# Designing a nanobody against a DUF2007 protein

The starting design is a nanobody that lays its three binding loops, CDR1 to CDR3, across a largely helical face of a DUF2007 domain-containing protein from Bacteroidota.

Target sequence: MEKSDLRLLISIDDRVIAGDIQSLLEESEIYTILSSDNPASSVLGTYGFNSTESIDVMINEDDYKRAVEILSDSPYNELVSNV

Starting nanobody: QVQLQESGGGLVAAGGSLRLSCAASGNISGIIIMGWYRQAPGKERELVASIGSFGGTYYADSVKGRFTISRDNAKNTVYLAMASLKPEDTAVYYCAALTIRGLLSPSRRRGEMDYWGQGTQVTVSS

This is the structural model for those sequences.
Amino acid sequence: MEKSDLRLLISIDDRVIAGDIQSLLEESEIYTILSSDNPASSVLGTYGFNSTESIDVMINEDDYKRAVEILSDSPYNELVSNV
Amino acid sequence: QVQLQESGGGLVAAGGSLRLSCAASGNISGIIIMGWYRQAPGKERELVASIGSFGGTYYADSVKGRFTISRDNAKNTVYLAMASLKPEDTAVYYCAALTIRGLLSPSRRRGEMDYWGQGTQVTVSS
Repeated sequence: MEKSDLRLLISIDDRVIAGDIQSLLEESEIYTILSSDNPASSVLGTYGFNSTESIDVMINEDDYKRAVEILSDSPYNELVSNV
Repeated sequence: QVQLQESGGGLVAAGGSLRLSCAASGNISGIIIMGWYRQAPGKERELVASIGSFGGTYYADSVKGRFTISRDNAKNTVYLAMASLKPEDTAVYYCAALTIRGLLSPSRRRGEMDYWGQGTQVTVSS
């Protein structure tokens, strides 16, 4: 029941936004992992991102409630209103 | 409405440095990403670097290690420090911003930014 209890917080089709959310959460001492099953993450083109990439923001289960609260108090609040 | 004002462009010798600035004003509370794009003659506009509200960053492979994006939240200003400049860095550089409402807009194409500056010319002489 320790670690290995990673839970999906949110899936984002934008690596910059996923990285920004990770930075926000890690500033609050929430460990995050960005997971992508698409090795073509290098497909960042000259004018946009490829629609085939999805980035999963993974966190420890024990941090889930606090992570949602942090996002709700941030500019990203509308991303969690559907949860 | 958001207004973006670039400054800092100019002519510089190869190997030199420049620092671009982009100040955001107006209704800025919803901005989540700011970044720099560039367009060289005869080429499509390309993303150079971007930064989120909390310091998440992206760099194109062609500029990694040479360019640094940073943000001053108190001044609502984003900077692009460009070092070890090469002639192929010659382009018009545009500041752009994405808001959370723009991200969620049904009509948005992925990667599209909501607001654009007028552009500033960077010319690197060989």

Numbering is sequential along each chain, with no antibody scheme. The nanobody's CDR2 backbone hydrogen-bonds to target Asp20, while its Phe54 lies against target Leu24, Pro75 and Tyr76. CDR1 touches target Val16, Ile17 and Tyr76, and CDR3 stretches from target Glu78 to Asp13.

All structures here are computed, and every effect is estimated from the modelled interface rather than measured. Each variant is built on and compared with the best design so far, the incumbent.

## The CDR2 loop

F54Y adds a hydroxyl to the ring that contacts target Asp20, Leu24, Pro75 and Tyr76. Predicted affinity is essentially unchanged. Tyr54 keeps those partners and adds target Ser23, suggesting that the hydroxyl fits but contributes little.

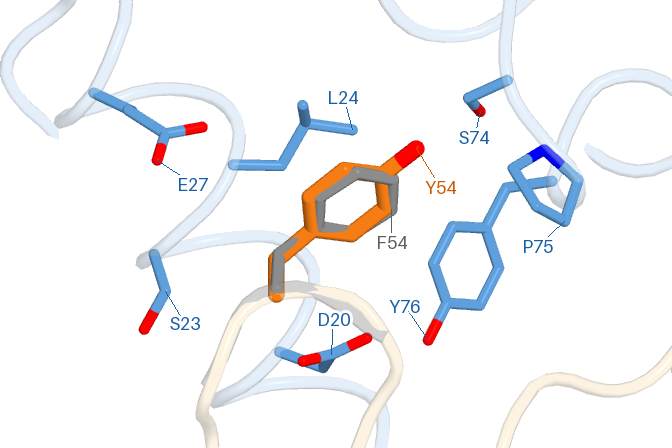
F54Y near target Asp20, Leu24 and Tyr76, with the old side chain gray, the new one orange and target residues blue. These views use one predicted model apiece and draw its polar contacts as dashes; some don't hold up in repeat predictions, and the text doesn't count them.

G52H/G56H replaces two glycines: Gly52 grazes target Asp20, and the Gly56 backbone hydrogen-bonds to it. The pair is predicted to weaken binding severely. No reliable binding geometry emerges, perhaps because at least one histidine crowds the loop against the helix.

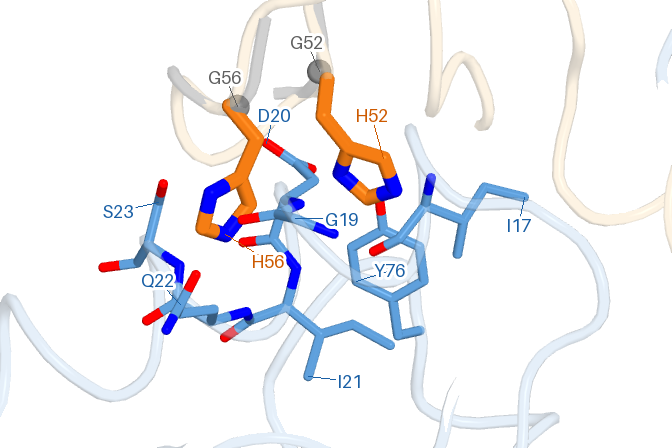
G52H/G56H laid onto the earlier design's pose, near target Ile17, Asp20 and Ser23.

G55I/Y58L alters Gly55, another backbone partner of target Asp20, and Tyr58, which rests on target Val16. Expected affinity stays about level. Both contacts survive, so these positions appear to tolerate other side chains.

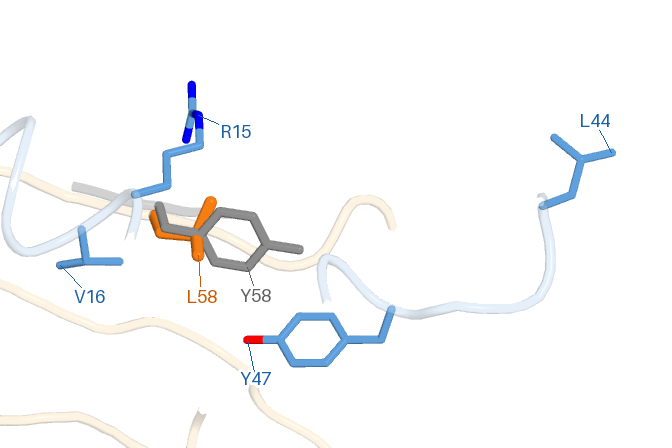
Y58L near target Val16 and Tyr47.

## CDR3 and its neighbors

R108Y/R110G removes two arginines. Arg108 has no lasting partner, whereas Arg110 forms a salt bridge with target Asp13 and hydrogen-bonds to the backbone of target Asn50 and Ser51. The variant is predicted to strengthen binding and becomes the incumbent. Tyr108 lies against target Asp14 and hydrogen-bonds to it, Gly110 bonds backbone to backbone with target Ser51, and the nanobody's Leu47 and Tyr58 reach target Tyr47. These gains seem to outweigh the salt bridge, though neither change can be credited alone.

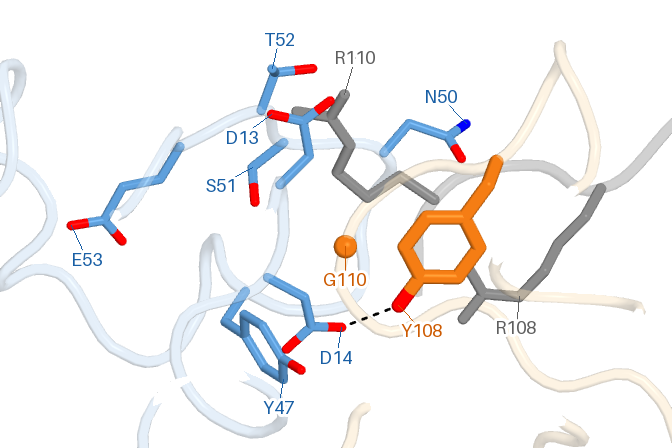
R108Y/R110G near target Asp13, Asp14 and Ser51.

F54Y returns on this new background, where Phe54 still meets target Asp20, Leu24, Pro75 and Tyr76. Again, predicted binding hardly moves. Tyr54 adds target Ser23, while the nanobody's Gly111 loses a hydrogen bond to target Asp14. The two aromatic residues look interchangeable here.

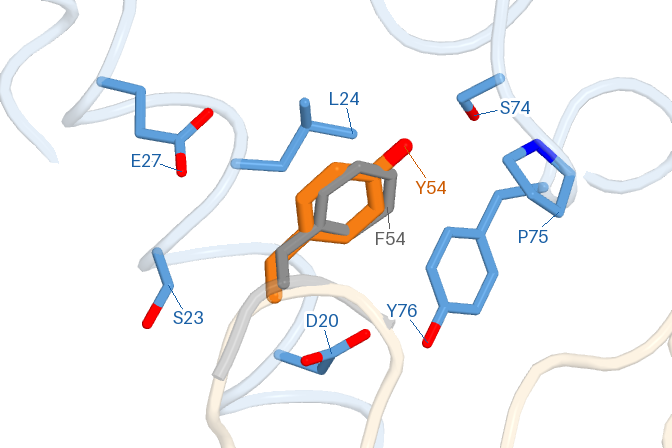
F54Y near target Ser23, Leu24 and Pro75.

Y58W/G111N changes Tyr58, now touching target Val16 and Tyr47, and Gly111, whose backbone bonds to target Asp14. This is expected to reduce affinity. Trp58 retains only Val16, Asn111 finds no stable partner, and Tyr108 no longer rests against Asp14. The added bulk may unsettle this edge of the interface.

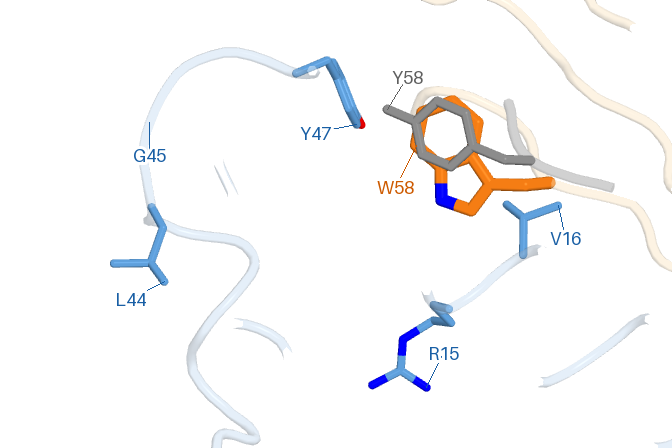
Y58W near target Val16 and Tyr47.

In I100L/G110I, the outgoing Ile100 contacts target Tyr76 and Leu79, and Gly110 bonds to target Ser51. Predicted affinity is lower. Leu100 meets target Glu78 instead of its hydrophobic partners, and Ile110 merely brushes target Asp13 and Asp14. Either the altered branching or the lost backbone bond could be responsible.

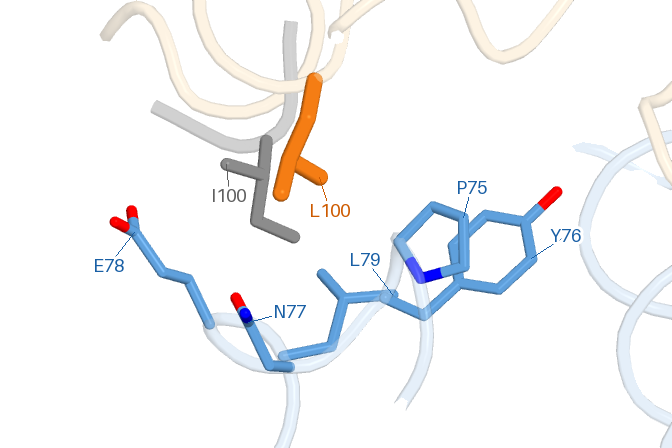
I100L near target Tyr76, Glu78 and Leu79.

L103V/G111I shortens Leu103, which touches target Ile17 and Leu79, and enlarges Gly111, the backbone partner of target Asp14. The changes are predicted to diminish binding. The nanobody shifts, Val103 reaches only Ile17, and Ile111 holds no consistent contact. Leu47 and Tyr58 also leave target Tyr47, so the cost may be spread widely.

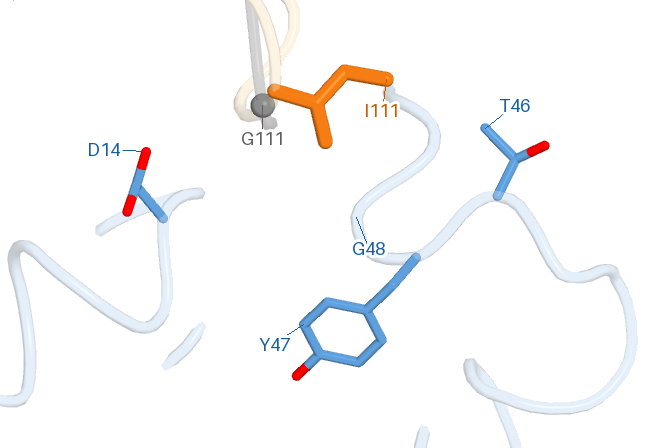
G111I near target Asp14 and Tyr47.

Y108H/G110Y replaces Tyr108, bonded to target Asp14, and Gly110, bonded to target Ser51. The pair is predicted to weaken binding. His108 has no regular partner, and Tyr110 lies against Asp14 without hydrogen-bonding to it. A nearby ring apparently does not substitute for the lost polar interactions.

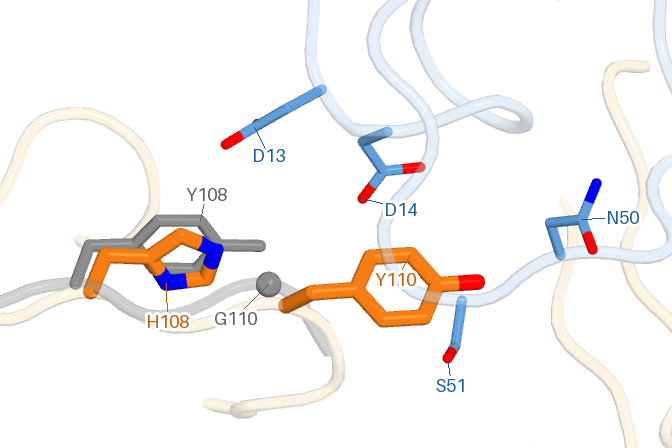
Y108H/G110Y near target Asp14 and Ser51, with the old binder laid onto the new pose.

## The Asp20 helix and its flanks

G56H, this time alone, changes a glycine whose backbone bonds to target Asp20. It is predicted to boost binding and joins the incumbent. His56 keeps the bond and settles against target Val16, Gly19 and Asp20. Lacking a side chain, Gly19 probably leaves room on the helix for the ring. The earlier G52H/G56H result now points to His52, alone or in combination, as the problem.

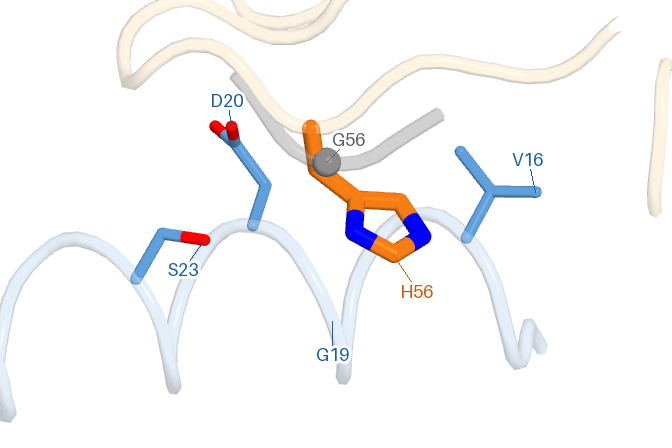
G56H near target Val16, Gly19 and Asp20.

H56Y/L98F exchanges that histidine on the helix and enlarges Leu98, which just reaches target Ile17. Expected affinity falls. Tyr56 keeps the histidine's partners and Phe98 meets target Tyr47, although Tyr108 no longer leans on target Asp14. The contacts offer no clear explanation.

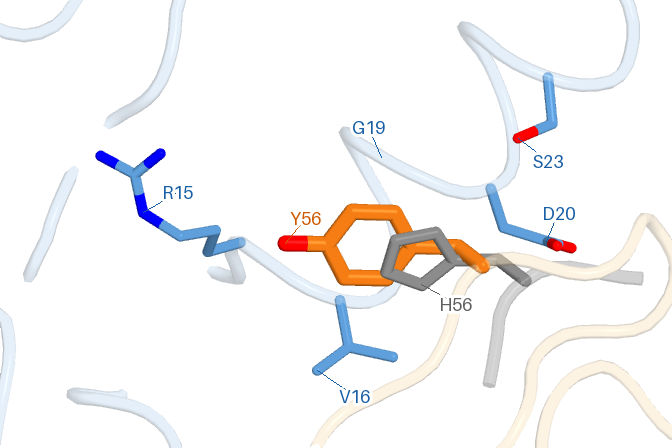
H56Y near target Val16, Gly19 and Asp20.

F54L removes the ring that now contacts target Asp20, Ser23, Leu24, Ser74, Pro75 and Tyr76. Predicted affinity is much lower. Leu54 keeps the backbone bond to Asp20 but misses both serines. Since tyrosine is tolerated, the site probably needs a broad aromatic surface, beyond simple hydrophobicity.

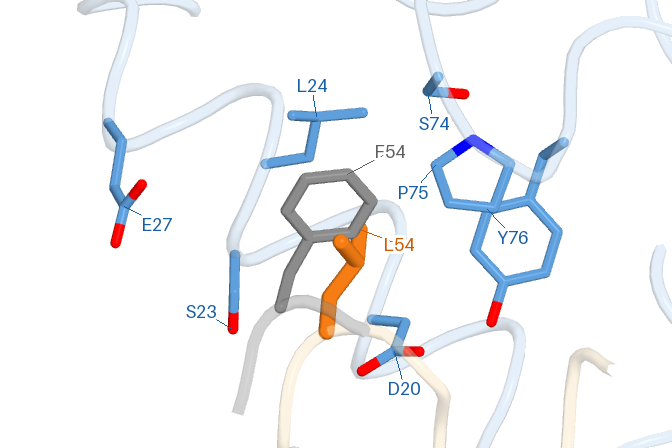
F54L near target Ser23, Leu24, Ser74 and Tyr76.

I100G/G111Y strips Ile100 from target Tyr76 and Leu79 and adds a ring at Gly111, whose backbone now bonds to target Tyr47. This is expected to reduce affinity sharply. The nanobody moves, Gly100 only skims target Pro75 and Glu78, and Phe54 loses target Ser74 and Pro75. Tyr111 gains target Ile17 and a hydrogen bond to Asp14, which seemingly cannot repay the lost hydrophobic contact.

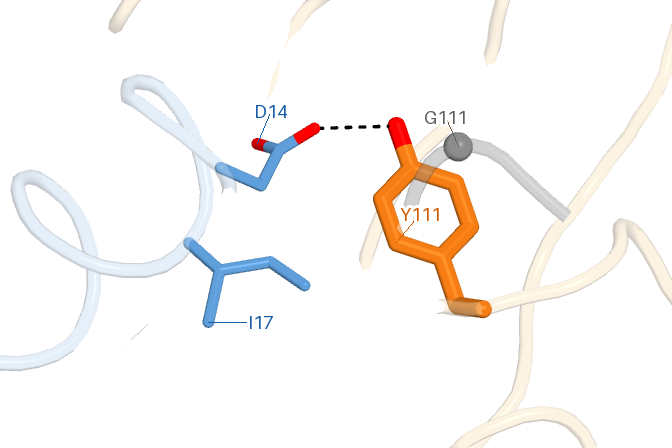
G111Y near target Asp14 and Ile17, with the old binder laid onto the new pose.

F54P/L103Y replaces Phe54, seated between target Asp20 and Tyr76, and Leu103, on target Ile17 and Leu79. The variant is predicted to diminish binding greatly. Its placement is too uncertain to assign contacts. Proline lacks both an aromatic ring and a backbone NH to offer Asp20, a plausible cause, though Tyr103 may contribute.

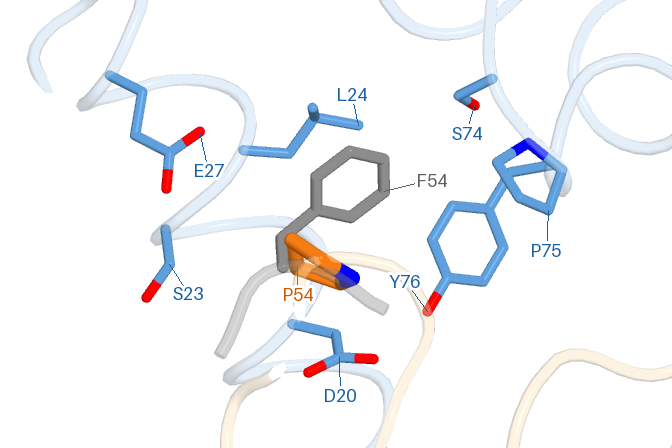
F54P near target Asp20, Leu24 and Tyr76.

S50D/R101Q alters Ser50, in glancing contact with target Val16, and Arg101, which has no persistent partner. Predicted affinity is lower. Asp50 presses against Val16, and Gln101 grazes target Glu78. A carboxylate beside a hydrophobic residue may be costly, as may a more negative charge facing this acidic target.

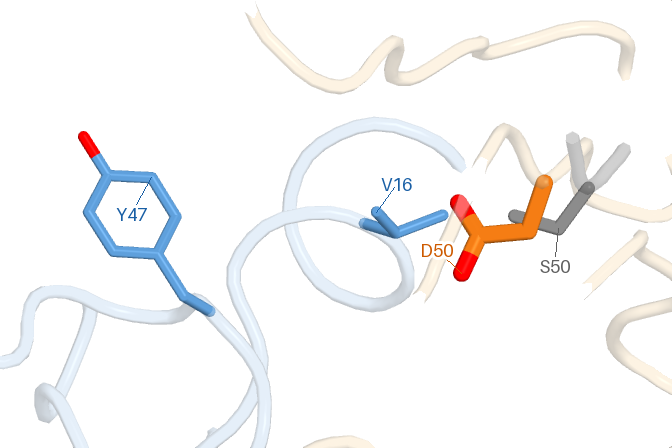
S50D near target Val16 and Tyr47.

S53A/G55H changes two residues whose backbones hydrogen-bond to target Asp20. The pair is expected to enhance affinity and becomes the incumbent. Both bonds persist and no new partner appears, so the contacts do not explain the gain. The loop may simply hold its bound shape more readily.

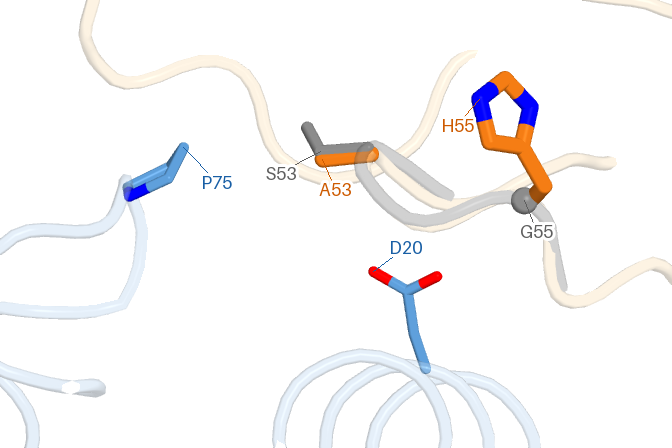
S53A/G55H near target Asp20 and Pro75.

F54P/G110F replaces Phe54, still spanning target Asp20 to Tyr76, and Gly110, now only near target Asp13, Asp14 and Tyr47. Predicted affinity drops steeply. The complex again has no dependable geometry, which casts further suspicion on the shared proline without clearing Phe110.

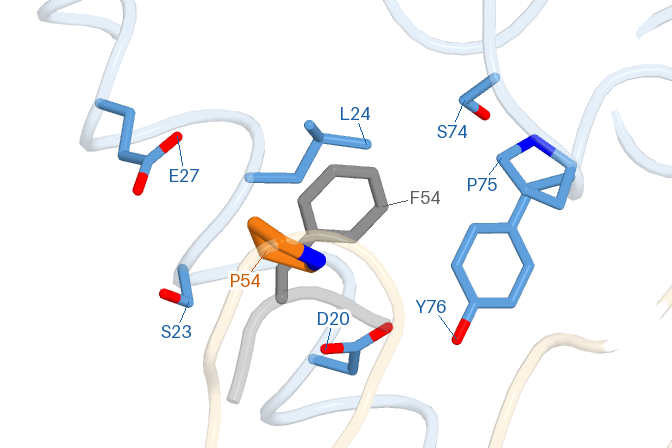
F54P near target Asp20, Pro75 and Tyr76.

## What the target asks of a binder

The best design carries S53A/G55H/G56H/R108Y/R110G. Its predicted affinity is far higher than that of the starting nanobody, with moderate confidence in the modelled interface.

Final nanobody: QVQLQESGGGLVAAGGSLRLSCAASGNISGIIIMGWYRQAPGKERELVASIGAFHHTYYADSVKGRFTISRDNAKNTVYLAMASLKPEDTAVYYCAALTIRGLLSPSYRGGEMDYWGQGTQVTVSS

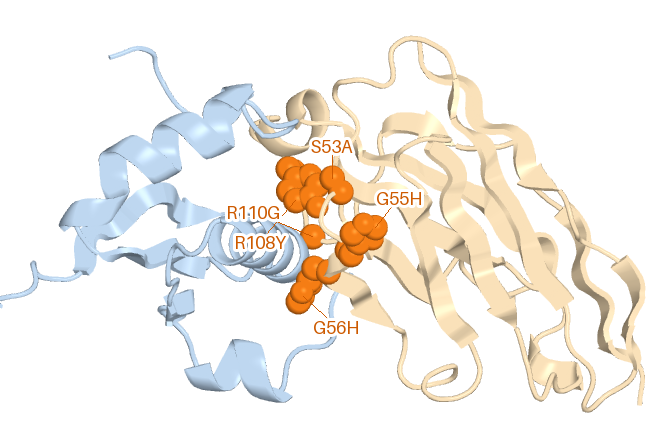
The final complex, target pale blue and binder pale orange, with side chains that differ from the start as orange spheres.

The predictions favor a CDR2 whose backbone, at positions 53 to 56, hydrogen-bonds to target Asp20. They favor an aromatic residue at 54 against target Leu24, Pro75 and Tyr76, and histidine at 56 over target Val16 and Gly19. Ala53 and His55 are supported as a pair.

In CDR3, they favor keeping hydrophobic Ile100 against target Tyr76 and Leu79, Leu103 against target Ile17, and Tyr108 bonded to target Asp14, with glycines at 110 and 111. This evidence comes from paired changes and is less specific.

The clearest thing to avoid is losing the aromatic ring at 54. Bulk at 52 or 111, trimming 100 or 103, and aspartate at 50 also appear only in variants with lower predicted affinity.